Mutating a minibinder against a GNAT family N-acetyltransferase

Our target was a GNAT family N-acetyltransferase from Alcaligenaceae, with this sequence: MLVEAASLCLVDQDLTLRLDITCHHNPVEGWPAFYQFSMQQNDQIAGVIHLRIGDQAELTGHLGHIGYEVFPDFRGQRFALRATQLLLPLARQNGLQELWITCNPDNVPSLKTCMRLGADYIDQVPVPEDCPMYERGERVKCRFRLRL

The starting design was a minibinder of 91 residues: GLEKYLKMAKEIIGLDDKKLEKVEKEIEKLKNKKDEDDIVSFLGVIIIGVLIDDDDDDNDDDDEELSKKFKKFYKKVEELKEEEEKKKKKQ

Structure prediction before any mutation:
Amino acid sequence: MLVEAASLCLVDQDLTLRLDITCHHNPVEGWPAFYQFSMQQNDQIAGVIHLRIGDQAELTGHLGHIGYEVFPDFRGQRFALRATQLLLPLARQNGLQELWITCNPDNVPSLKTCMRLGADYIDQVPVPEDCPMYERGERVKCRFRLRL
Amino acid sequence: GLEKYLKMAKEIIGLDDKKLEKVEKEIEKLKNKKDEDDIVSFLGVIIIGVLIDDDDDDNDDDDEELSKKFKKFYKKVEELKEEEEKKKKKQ
């Protein structure tokens, strides 16, 4: 299902993505398969990025194919954008023709990332009430689509 | 309609008149294609697009402060929408 990426080492100047987890699709639970990479700068862990692969409706809805967090001390270096760009070939290799990314409407860094990536803003969608995002107080997600 | 949201964006986010004019031009491009509720949902993305085009804002160090302003702005937008819904139900 997922393309083998165990030895994959993606590098952009001082940013390296290291594969931490490969989690295959669980048909009983219904969640998508995913890769989890750490973002590293000079051997320090700067953040995390997920690439989700599957045909589940939430991937084009509120969840998206890409999720990331850049830790506070490492922000301002466009690591989320650079990490997402590094993963585009892997997304294509897994058969994605388009990449969906979602973010909260008030998440300025993520909004800038999506626009700098060249993704199209599509709309806002509600966060389902049975989702952990809803429990955290999130109510809507902006949806962006990048054609691959 | 949209004037109240633009006024709130100017006051809460801190758009100068030059940037606000650019936002208004982008909104005009959408009026023939989208209804008012859709345009309001696009407003934050339009504002970010205008801010990115300003070379002086290419530094991301103030993005956390700007996110706080966007959070405040969207909270006010939701309060206004709730007030409008209550008025419609009473009528």
């Amino acid at each position: 299902m997922l393309v083998e990426a165990a030895s994959l080492c993606l590098v952009d100047q001082d940013l390296t993505l290291r594969l931490d987890i490969t989690c295959h699709h669980n048909p009983v639970e219904g969640w998508p398969a995913f890769y989890q990479f750490s973002m590293q700068q000079n051997d320090q862990i700067a953040g995390v990025i997920h690439l989700r692969i599957g045909d589940q409706a939430e991937l084009t809805g509120h969840l998206g194919h890409i999720g990331y967090e850049v830790f506070p001390d490492f922000r301002g270096q466009r690591f989320a954008l650079r990490a997402t760009q590094l993963l585009l070939p892997l997304a294509r290799q897994n058969g994605l023709q388009e990449l969906w990314i979602t973010c909260n409407p008030d998440n300025v860094p993520s909004l800038k990332t999506c626009m700098r990536l060249g993704a199209d803003y599509i709309d806002q969608v509600p966060v389902p009430e049975d989702c952990p995002m809803y429990e955290r107080g999130e109510r809507v997600k902006c949806r962006f689509r990048l054609r691959l | 309609g949209l004037e109240k949201y633009l006024k709130m964006a100017k006051e809460i986010i801190g758009l100068d008149d030059k940037k606000l004019e650019k936002v208004e031009k982008e909104i005009e491009k959408l009026k023939n294609k989208k209804d008012e509720d859709d345009i309001v949902s696009f407003l934050g993305v339009i504002i970010i697009g205008v801010l990115i085009d300003d070379d002086d804002d290419d530094n991301d160090d103030d993005d956390e402060e700007l996110s706080k302003k966007f959070k405040k702005f969207y909270k006010k937008v939701e309060e206004l929408k709730e007030e409008e819904e209550k008025k419609k139900k009473k009528q």

All the structures and outcomes here were predicted by computer, and none was tested in the laboratory.

The first variant changed the binder's aspartate 38 to glutamate, in helix 3, and aspartate 56 to proline, in the following loop. Neither aspartate had a lasting contact with the target. With both installed, the design was predicted to be a superior binder, and it became the template, the best design so far, on which further mutations were made. Glu38 stayed out of contact and Pro56 only grazed the target's Arg78, but binder Asp58 gained a salt bridge to target Lys112, and binder Phe70 reached target Leu111. Proline may have stiffened the loop, although neither mutation could be credited alone.

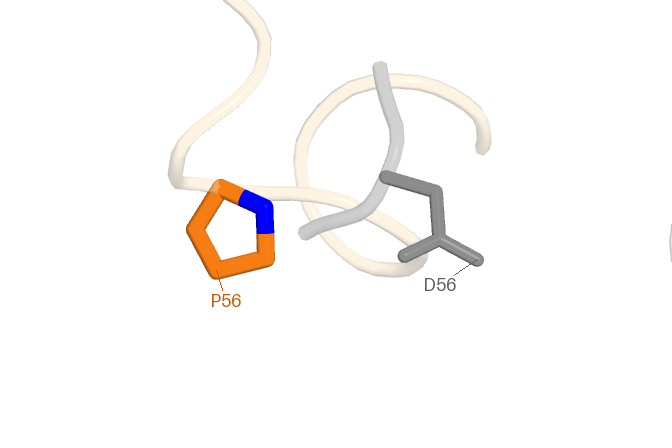
Aspartate 56 to proline, with the old binder laid onto the new pose, the old side chain gray and the new one orange; target residues, otherwise blue, were too distant to draw. These views use one predicted model apiece and draw its polar contacts as dashes; the description keeps to bonds found in a majority of the models.

Next came valine 45 to leucine with phenylalanine 70 to valine. Val45, in helix 3, had rested against the target's Met115, Tyr121 and Phe144, and Phe70, in helix 4, against its Asp106, Val108 and Leu111. The pair was a large predicted loss for binding. Leu45 kept its partners and added Leu111, whereas Val70 touched only Asp106, and binder Ser41 lost hold of target Tyr121 and Gln124. Crowding at 45, a hollow at 70, or both could have been responsible.

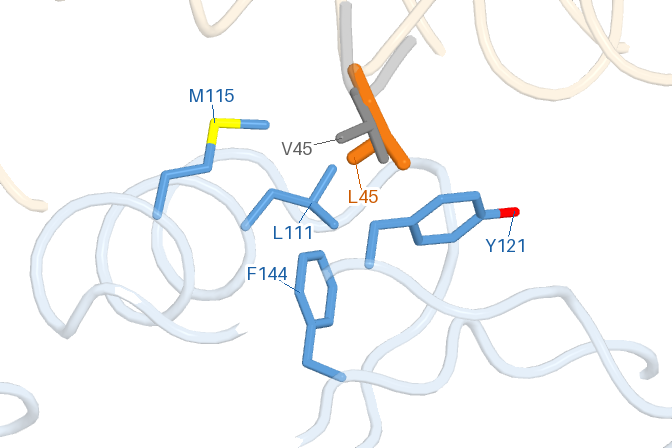
Valine 45 to leucine, with the target's Leu111, Met115, Tyr121 and Phe144.

Phenylalanine 42 to histidine replaced a helix 3 ring that lay against the target's Tyr121. Predicted binding went up relative to the template, and the mutation was carried forward. His42 lay against the same tyrosine, while binder Ser41 lost a backbone hydrogen bond to it. A smaller, more polar ring may have suited this spot, but the contacts did not explain the gain.

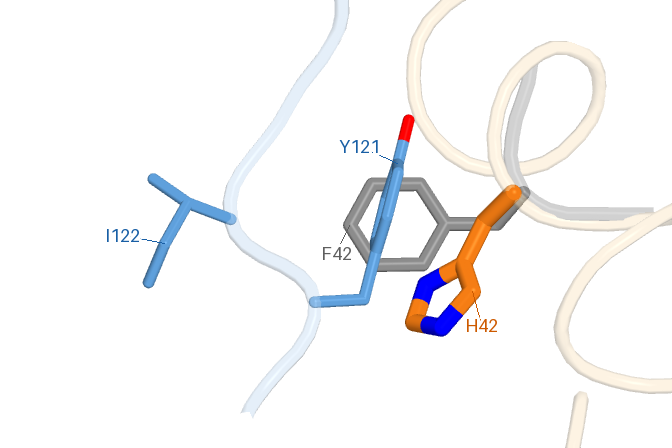
Phenylalanine 42 to histidine, beside the target's Tyr121 and Ile122.

Phenylalanine 70 to glycine removed the side chain that met the target's Asp106, Val108 and Leu111. For the modelled complex, this was a strongly affinity-reducing change. The binder could no longer be placed reliably on the target, so there were no new contacts to read. Glycine offers no side chain for packing and tends to loosen helices, and either effect could have mattered.

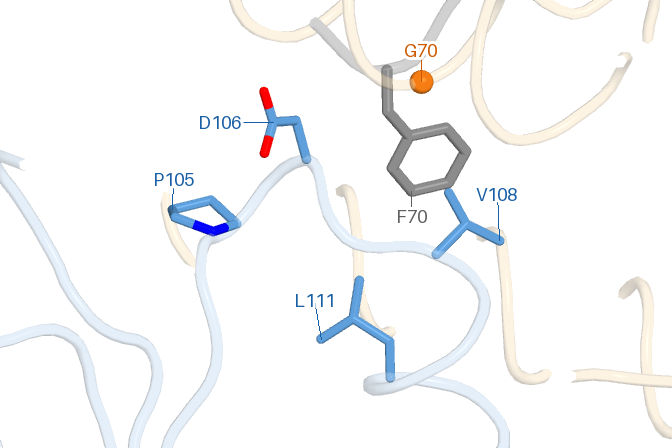
Phenylalanine 70 to glycine, with the target's Pro105, Asp106, Val108 and Leu111.

Isoleucine 48 to glutamate altered a helix 3 residue nestled among the target's Val108, Leu111 and Lys112. Benchmarked against the template, the variant ranked far lower for predicted binding. Glu48 kept Leu111 and Lys112 and reached the target's Met115, but lost Val108, and binder Asp60 lost its salt bridge to Lys112. Burying a charge on this largely hydrophobic patch was probably costly, even with a lysine nearby.

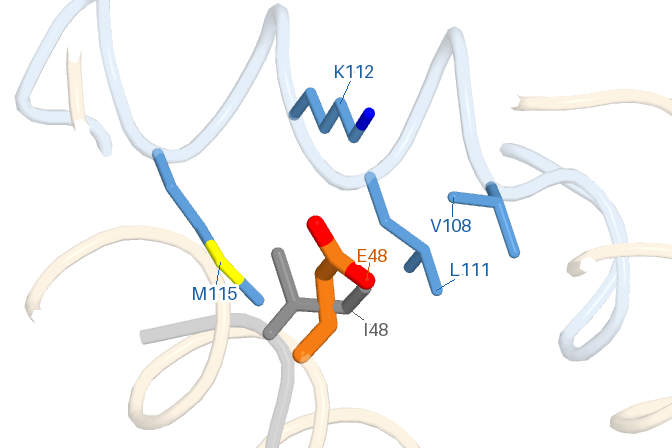
Isoleucine 48 to glutamate, among the target's Val108, Leu111, Lys112 and Met115.

In helix 4, aspartate 63 to tyrosine replaced a residue that sat against the target's Val108 and Pro109 and formed a salt bridge with its Lys112. With tyrosine installed, the design was expected to be an inferior binder. Tyr63 merely brushed Val108. The likely reading was that the bulky ring gave up the charge pairing and found little packing in return.

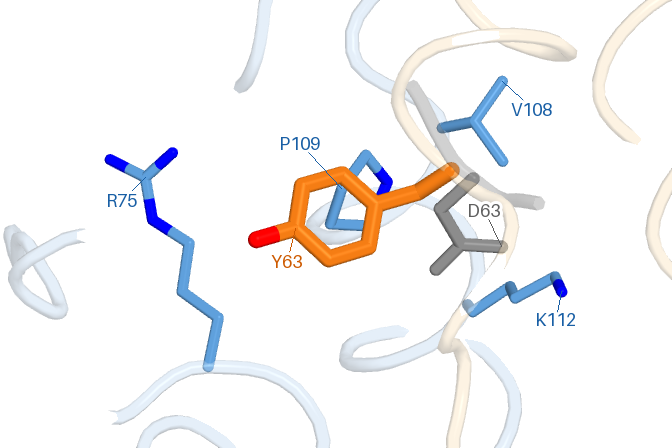
Aspartate 63 to tyrosine, with the target's Arg75, Val108, Pro109 and Lys112.

Phenylalanine 70 to histidine offered a different ring at the position touching the target's Asp106, Val108 and Leu111. This was a large loss for computed binding. His70 held only Val108, and contacts shifted elsewhere, with binder Asp61 reaching target Gly76. The exchange that had helped at position 42 thus hurt here, presumably because this patch needed a larger, more hydrophobic ring.

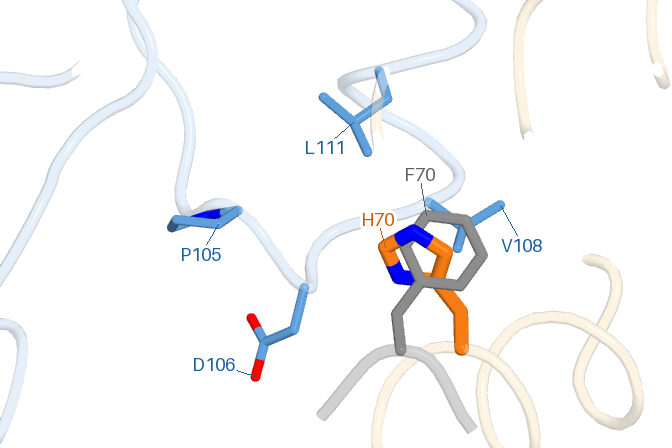
Phenylalanine 70 to histidine, with the target's Pro105, Asp106, Val108 and Leu111.

Phenylalanine 70 to lysine put a positive charge where the ring had met the target's acidic Asp106, along with Val108 and Leu111. Predicted binding fell far below that of the template. No dependable arrangement of the complex emerged. Any attraction to Asp106 apparently could not make up for the loss of a broad nonpolar surface.

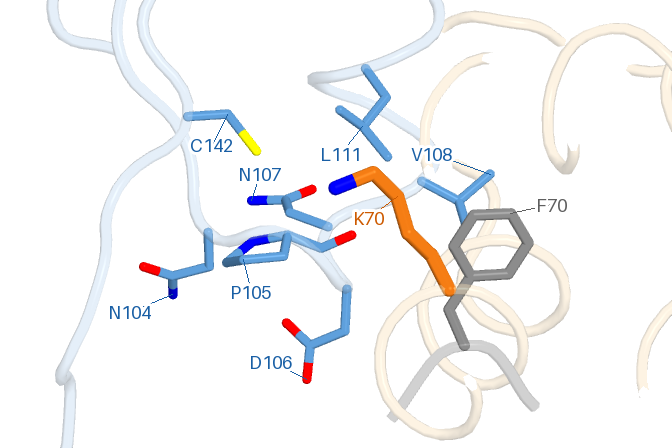
Phenylalanine 70 to lysine, laid onto the earlier design's pose, with target residues including Asp106, Val108 and Leu111.

Another variant combined aspartate 60 to valine with serine 67 to glutamate. Asp60, in the loop, had formed salt bridges with the target's Arg78, Lys112 and Arg116, while Ser67, in helix 4, had hydrogen-bonded to the target backbone at Asp106 and Val108. In the modelled complex, the combination reduced affinity. Val60 touched only target Gly76, and Glu67 leaned on target Val108 and Pro109 without the hydrogen bonds. Either set of lost polar interactions might have accounted for the drop.

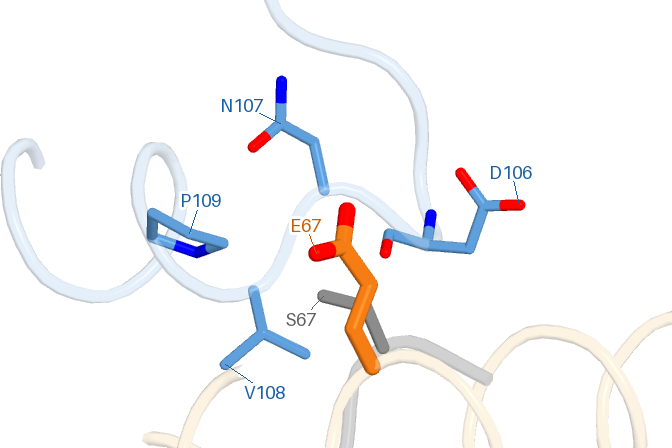
Serine 67 to glutamate, with the target's Asp106, Asn107, Val108 and Pro109.

Aspartate 63 to threonine placed a small, neutral side chain where the acid had touched the target's Val108 and Pro109 and paired with its Lys112. Compared with the template, the variant ranked lower for predicted binding. Thr63 preserved the packing against Val108 and Pro109 but lost Lys112. Since both a large and a small neutral residue had now fallen short, the charge seemed to be what counted.

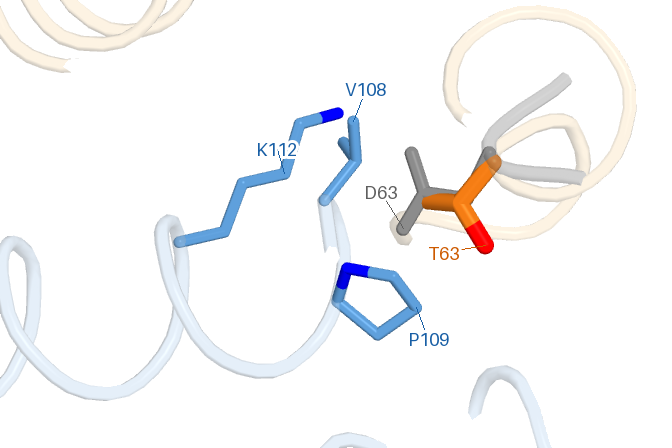
Aspartate 63 to threonine, with the target's Val108, Pro109 and Lys112.

Back in the loop, aspartate 58 to tyrosine replaced an acid with salt bridges to the target's Lys112 and Arg116 and a backbone hydrogen bond to its Arg78. With tyrosine in place, the design was predicted to be a roughly equivalent binder, and the template stayed as it was. Tyr58 retained only the hydrogen bond. The bridges were perhaps dispensable because binder Asp60 engaged the same basic residues.

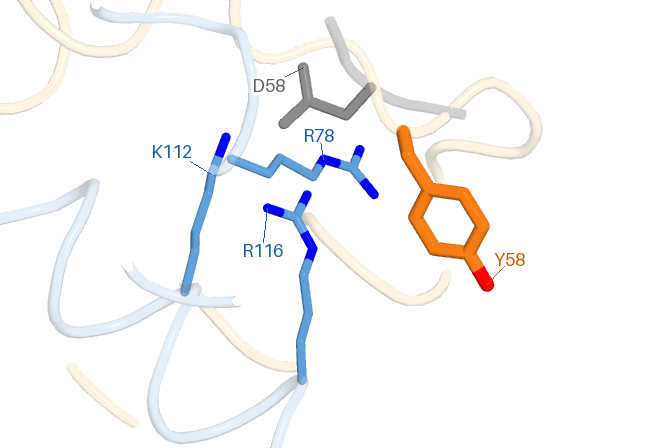
Aspartate 58 to tyrosine, with the target's Arg78, Lys112 and Arg116.

Isoleucine 48 to phenylalanine enlarged the hydrophobic side chain facing the target's Val108, Leu111 and Lys112. The mutation was a large predicted loss for binding. Phe48 kept those partners and added target Met115, but binder Val45 came away from target Met115 and Phe144, and binder Ser41 from target Gln124. The ring may have acted as a wedge, lifting the neighboring turns of helix 3.

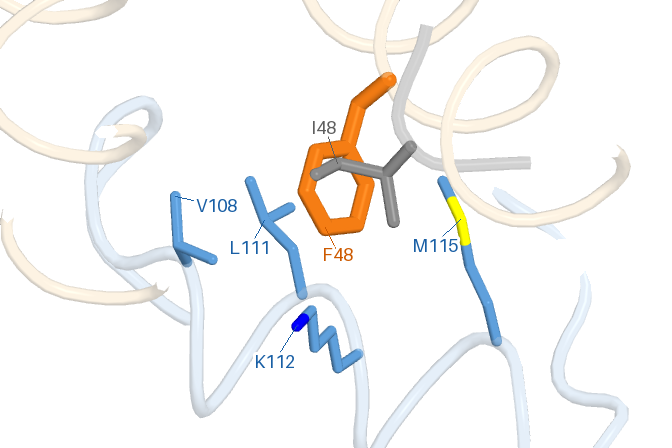
Isoleucine 48 to phenylalanine, among the target's Val108, Leu111, Lys112 and Met115.

Serine 41 to histidine changed a helix 3 residue that touched the target's Gln124 and shared a backbone hydrogen bond with it. Predicted binding was essentially flat against the template, and the mutation was not kept. His41 made the same contacts, which suggested that they depended little on the side chain.

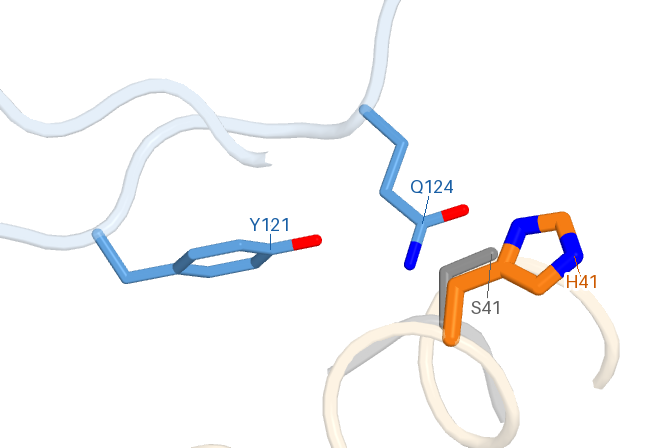
Serine 41 to histidine, beside the target's Tyr121 and Gln124.

Aspartate 54 to alanine, late in helix 3, involved a residue with no persistent target contact. For the modelled complex, this was an affinity-enhancing change, and the variant became the template. Ala54 also stayed out of contact. Binder Pro56 gained a backbone hydrogen bond to target Arg78, while the binder's Asp58, Asp60 and Glu64 lost salt bridges to the target's Arg116, Arg78 and Arg75, respectively. Those shifts did not explain the gain. Alanine may have steadied the helix or eased repulsion in a very acidic stretch.

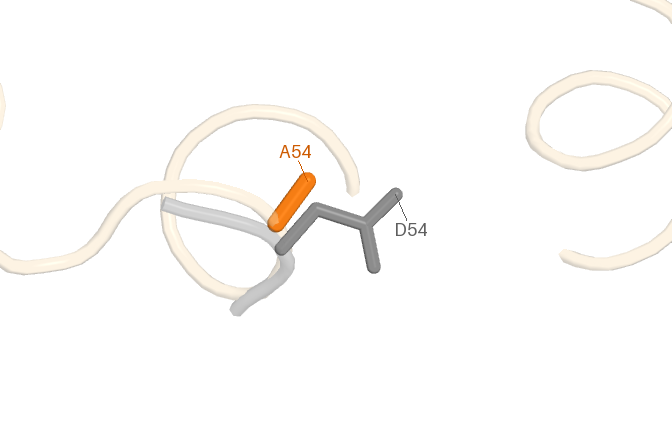
Aspartate 54 to alanine, with no target residue near enough to draw.

On this template, aspartate 37 to serine was paired with aspartate 63 to threonine. Asp37, in helix 3, had no regular partner on the target, whereas Asp63 still met the target's Val108, Pro109 and Lys112. Set against the template, the variant ranked lower for computed binding. Ser37 made no lasting contact, and Thr63 kept Val108 and Pro109 without the salt bridge to Lys112. That bridge was the likelier cause, though the pair alone could not establish it.

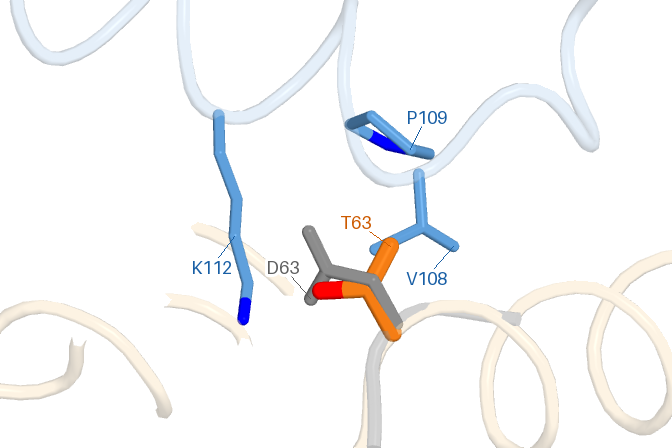
Aspartate 63 to threonine in the double mutant, with the target's Val108, Pro109 and Lys112.

Aspartate 63 to threonine was then made alone on the same template, starting from the same contacts with target Val108, Pro109 and Lys112. With threonine installed, the design was again predicted to be an inferior binder, so the drop did not require Ser37. This time Thr63 hydrogen-bonded to Lys112 as well as touching the other two. A neutral hydrogen bond was apparently no substitute for the salt bridge.

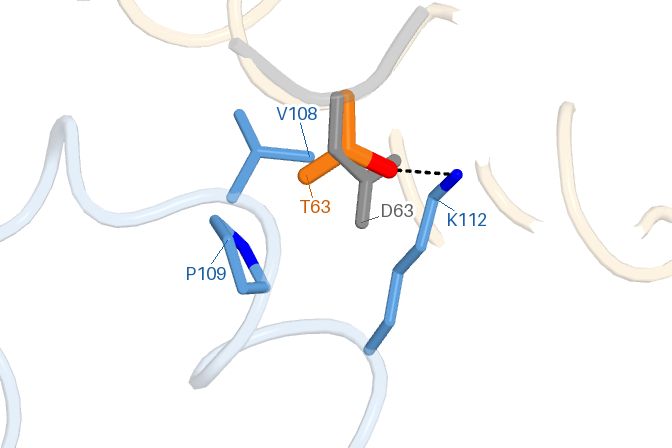
Aspartate 63 to threonine alone, with the target's Val108, Pro109 and Lys112.

Isoleucine 48 to leucine moved the branch point of the side chain lying against the target's Val108, Leu111 and Lys112. The mutation was about neutral for predicted binding and was not adopted. Leu48 kept those contacts and picked up target Met115, which binder Ile52 let go. Taken with glutamate and phenylalanine, this suggested that size and hydrophobicity mattered more here than exact shape.

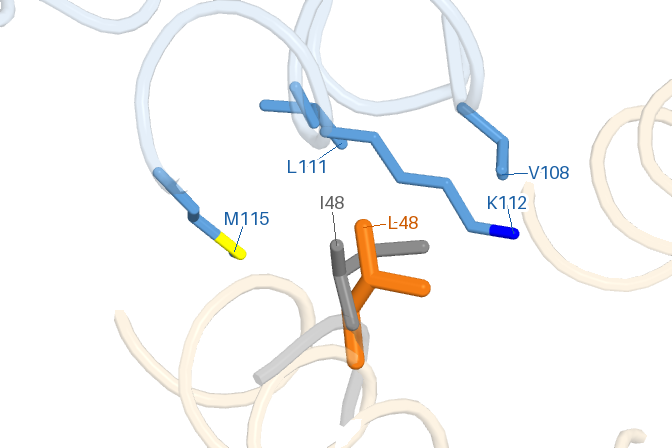
Isoleucine 48 to leucine, among the target's Val108, Leu111, Lys112 and Met115.

One helical turn along, isoleucine 52 to lysine replaced a residue resting on the target's Lys112 and Met115. Predicted binding went down relative to the template. Lys52 left both partners and lay against the target's Arg116, bringing two positive charges together. Repulsion and lost hydrophobic packing probably both contributed.

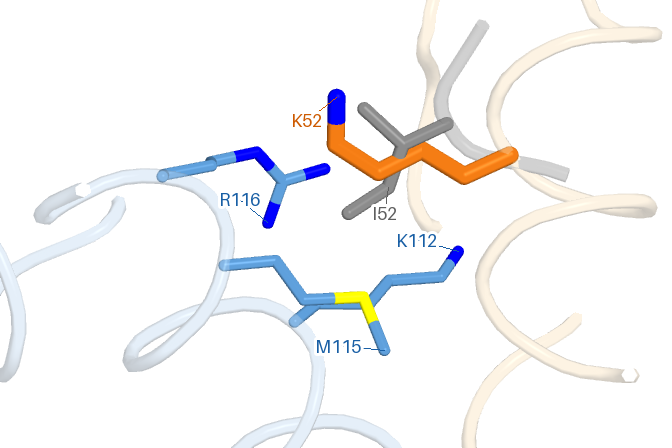
Isoleucine 52 to lysine, with the target's Lys112, Met115 and Arg116.

Aspartate 60 to glutamate lengthened the loop acid that paired with the target's Lys112 and Arg116. In the modelled complex, this change was roughly affinity-neutral, and the template was retained. Glu60 bridged only to Arg116, which also gained a salt bridge from binder Asp58. The loop's acids seemed able to trade partners at little cost.

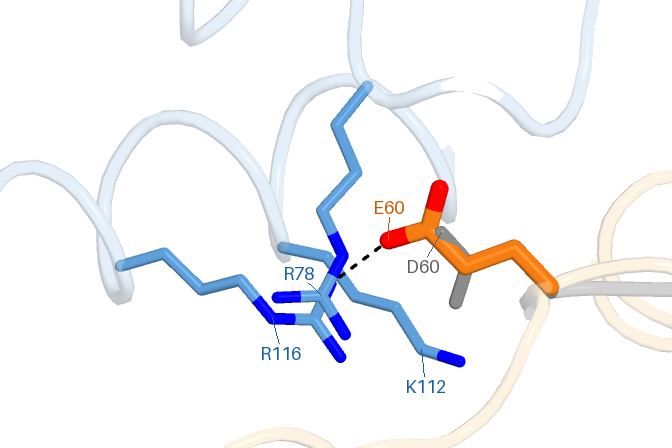
Aspartate 60 to glutamate, with the target's Arg78, Lys112 and Arg116.

The best design overall therefore carried aspartate 38 to glutamate, phenylalanine 42 to histidine, aspartate 54 to alanine and aspartate 56 to proline. It was predicted to bind far better than the starting design, with a confidently modelled interface.

Its sequence was: GLEKYLKMAKEIIGLDDKKLEKVEKEIEKLKNKKDEDEIVSHLGVIIIGVLIDADPDDNDDDDEELSKKFKKFYKKVEELKEEEEKKKKKQ

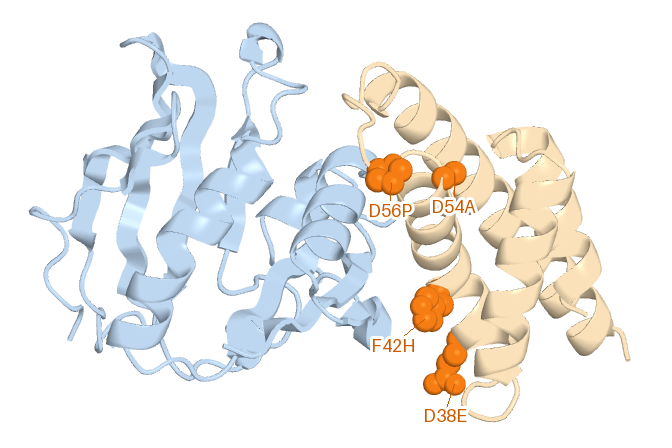
The whole final complex, with the target pale blue, the binder pale orange and the side chains that differ from the start as orange spheres.

So what did this target want from a binder? The predictions favored a closely fitted hydrophobic center over the target's Val108, Leu111 and Met115. On the binder, that meant phenylalanine at 70, isoleucine or leucine at 48, and isoleucine at 52, alongside Val45, which was never varied alone. Around that center they favored aspartate at 63, paired with target Lys112, and histidine over phenylalanine at 42, against target Tyr121. The best design also kept Ser67 against the target backbone and an acid at 60 facing the target's basic residues, though these features were only removed together.

Binder positions 41 and 58 each tolerated the substitution tried, and the predicted gains came from the margins, including alanine at 54 and the pairing of Glu38 with Pro56. The predictions argued against a smaller or polar residue at 70, an acid or an aromatic ring at 48, a neutral residue at 63, and a positive charge at 52 beside the target's Arg116.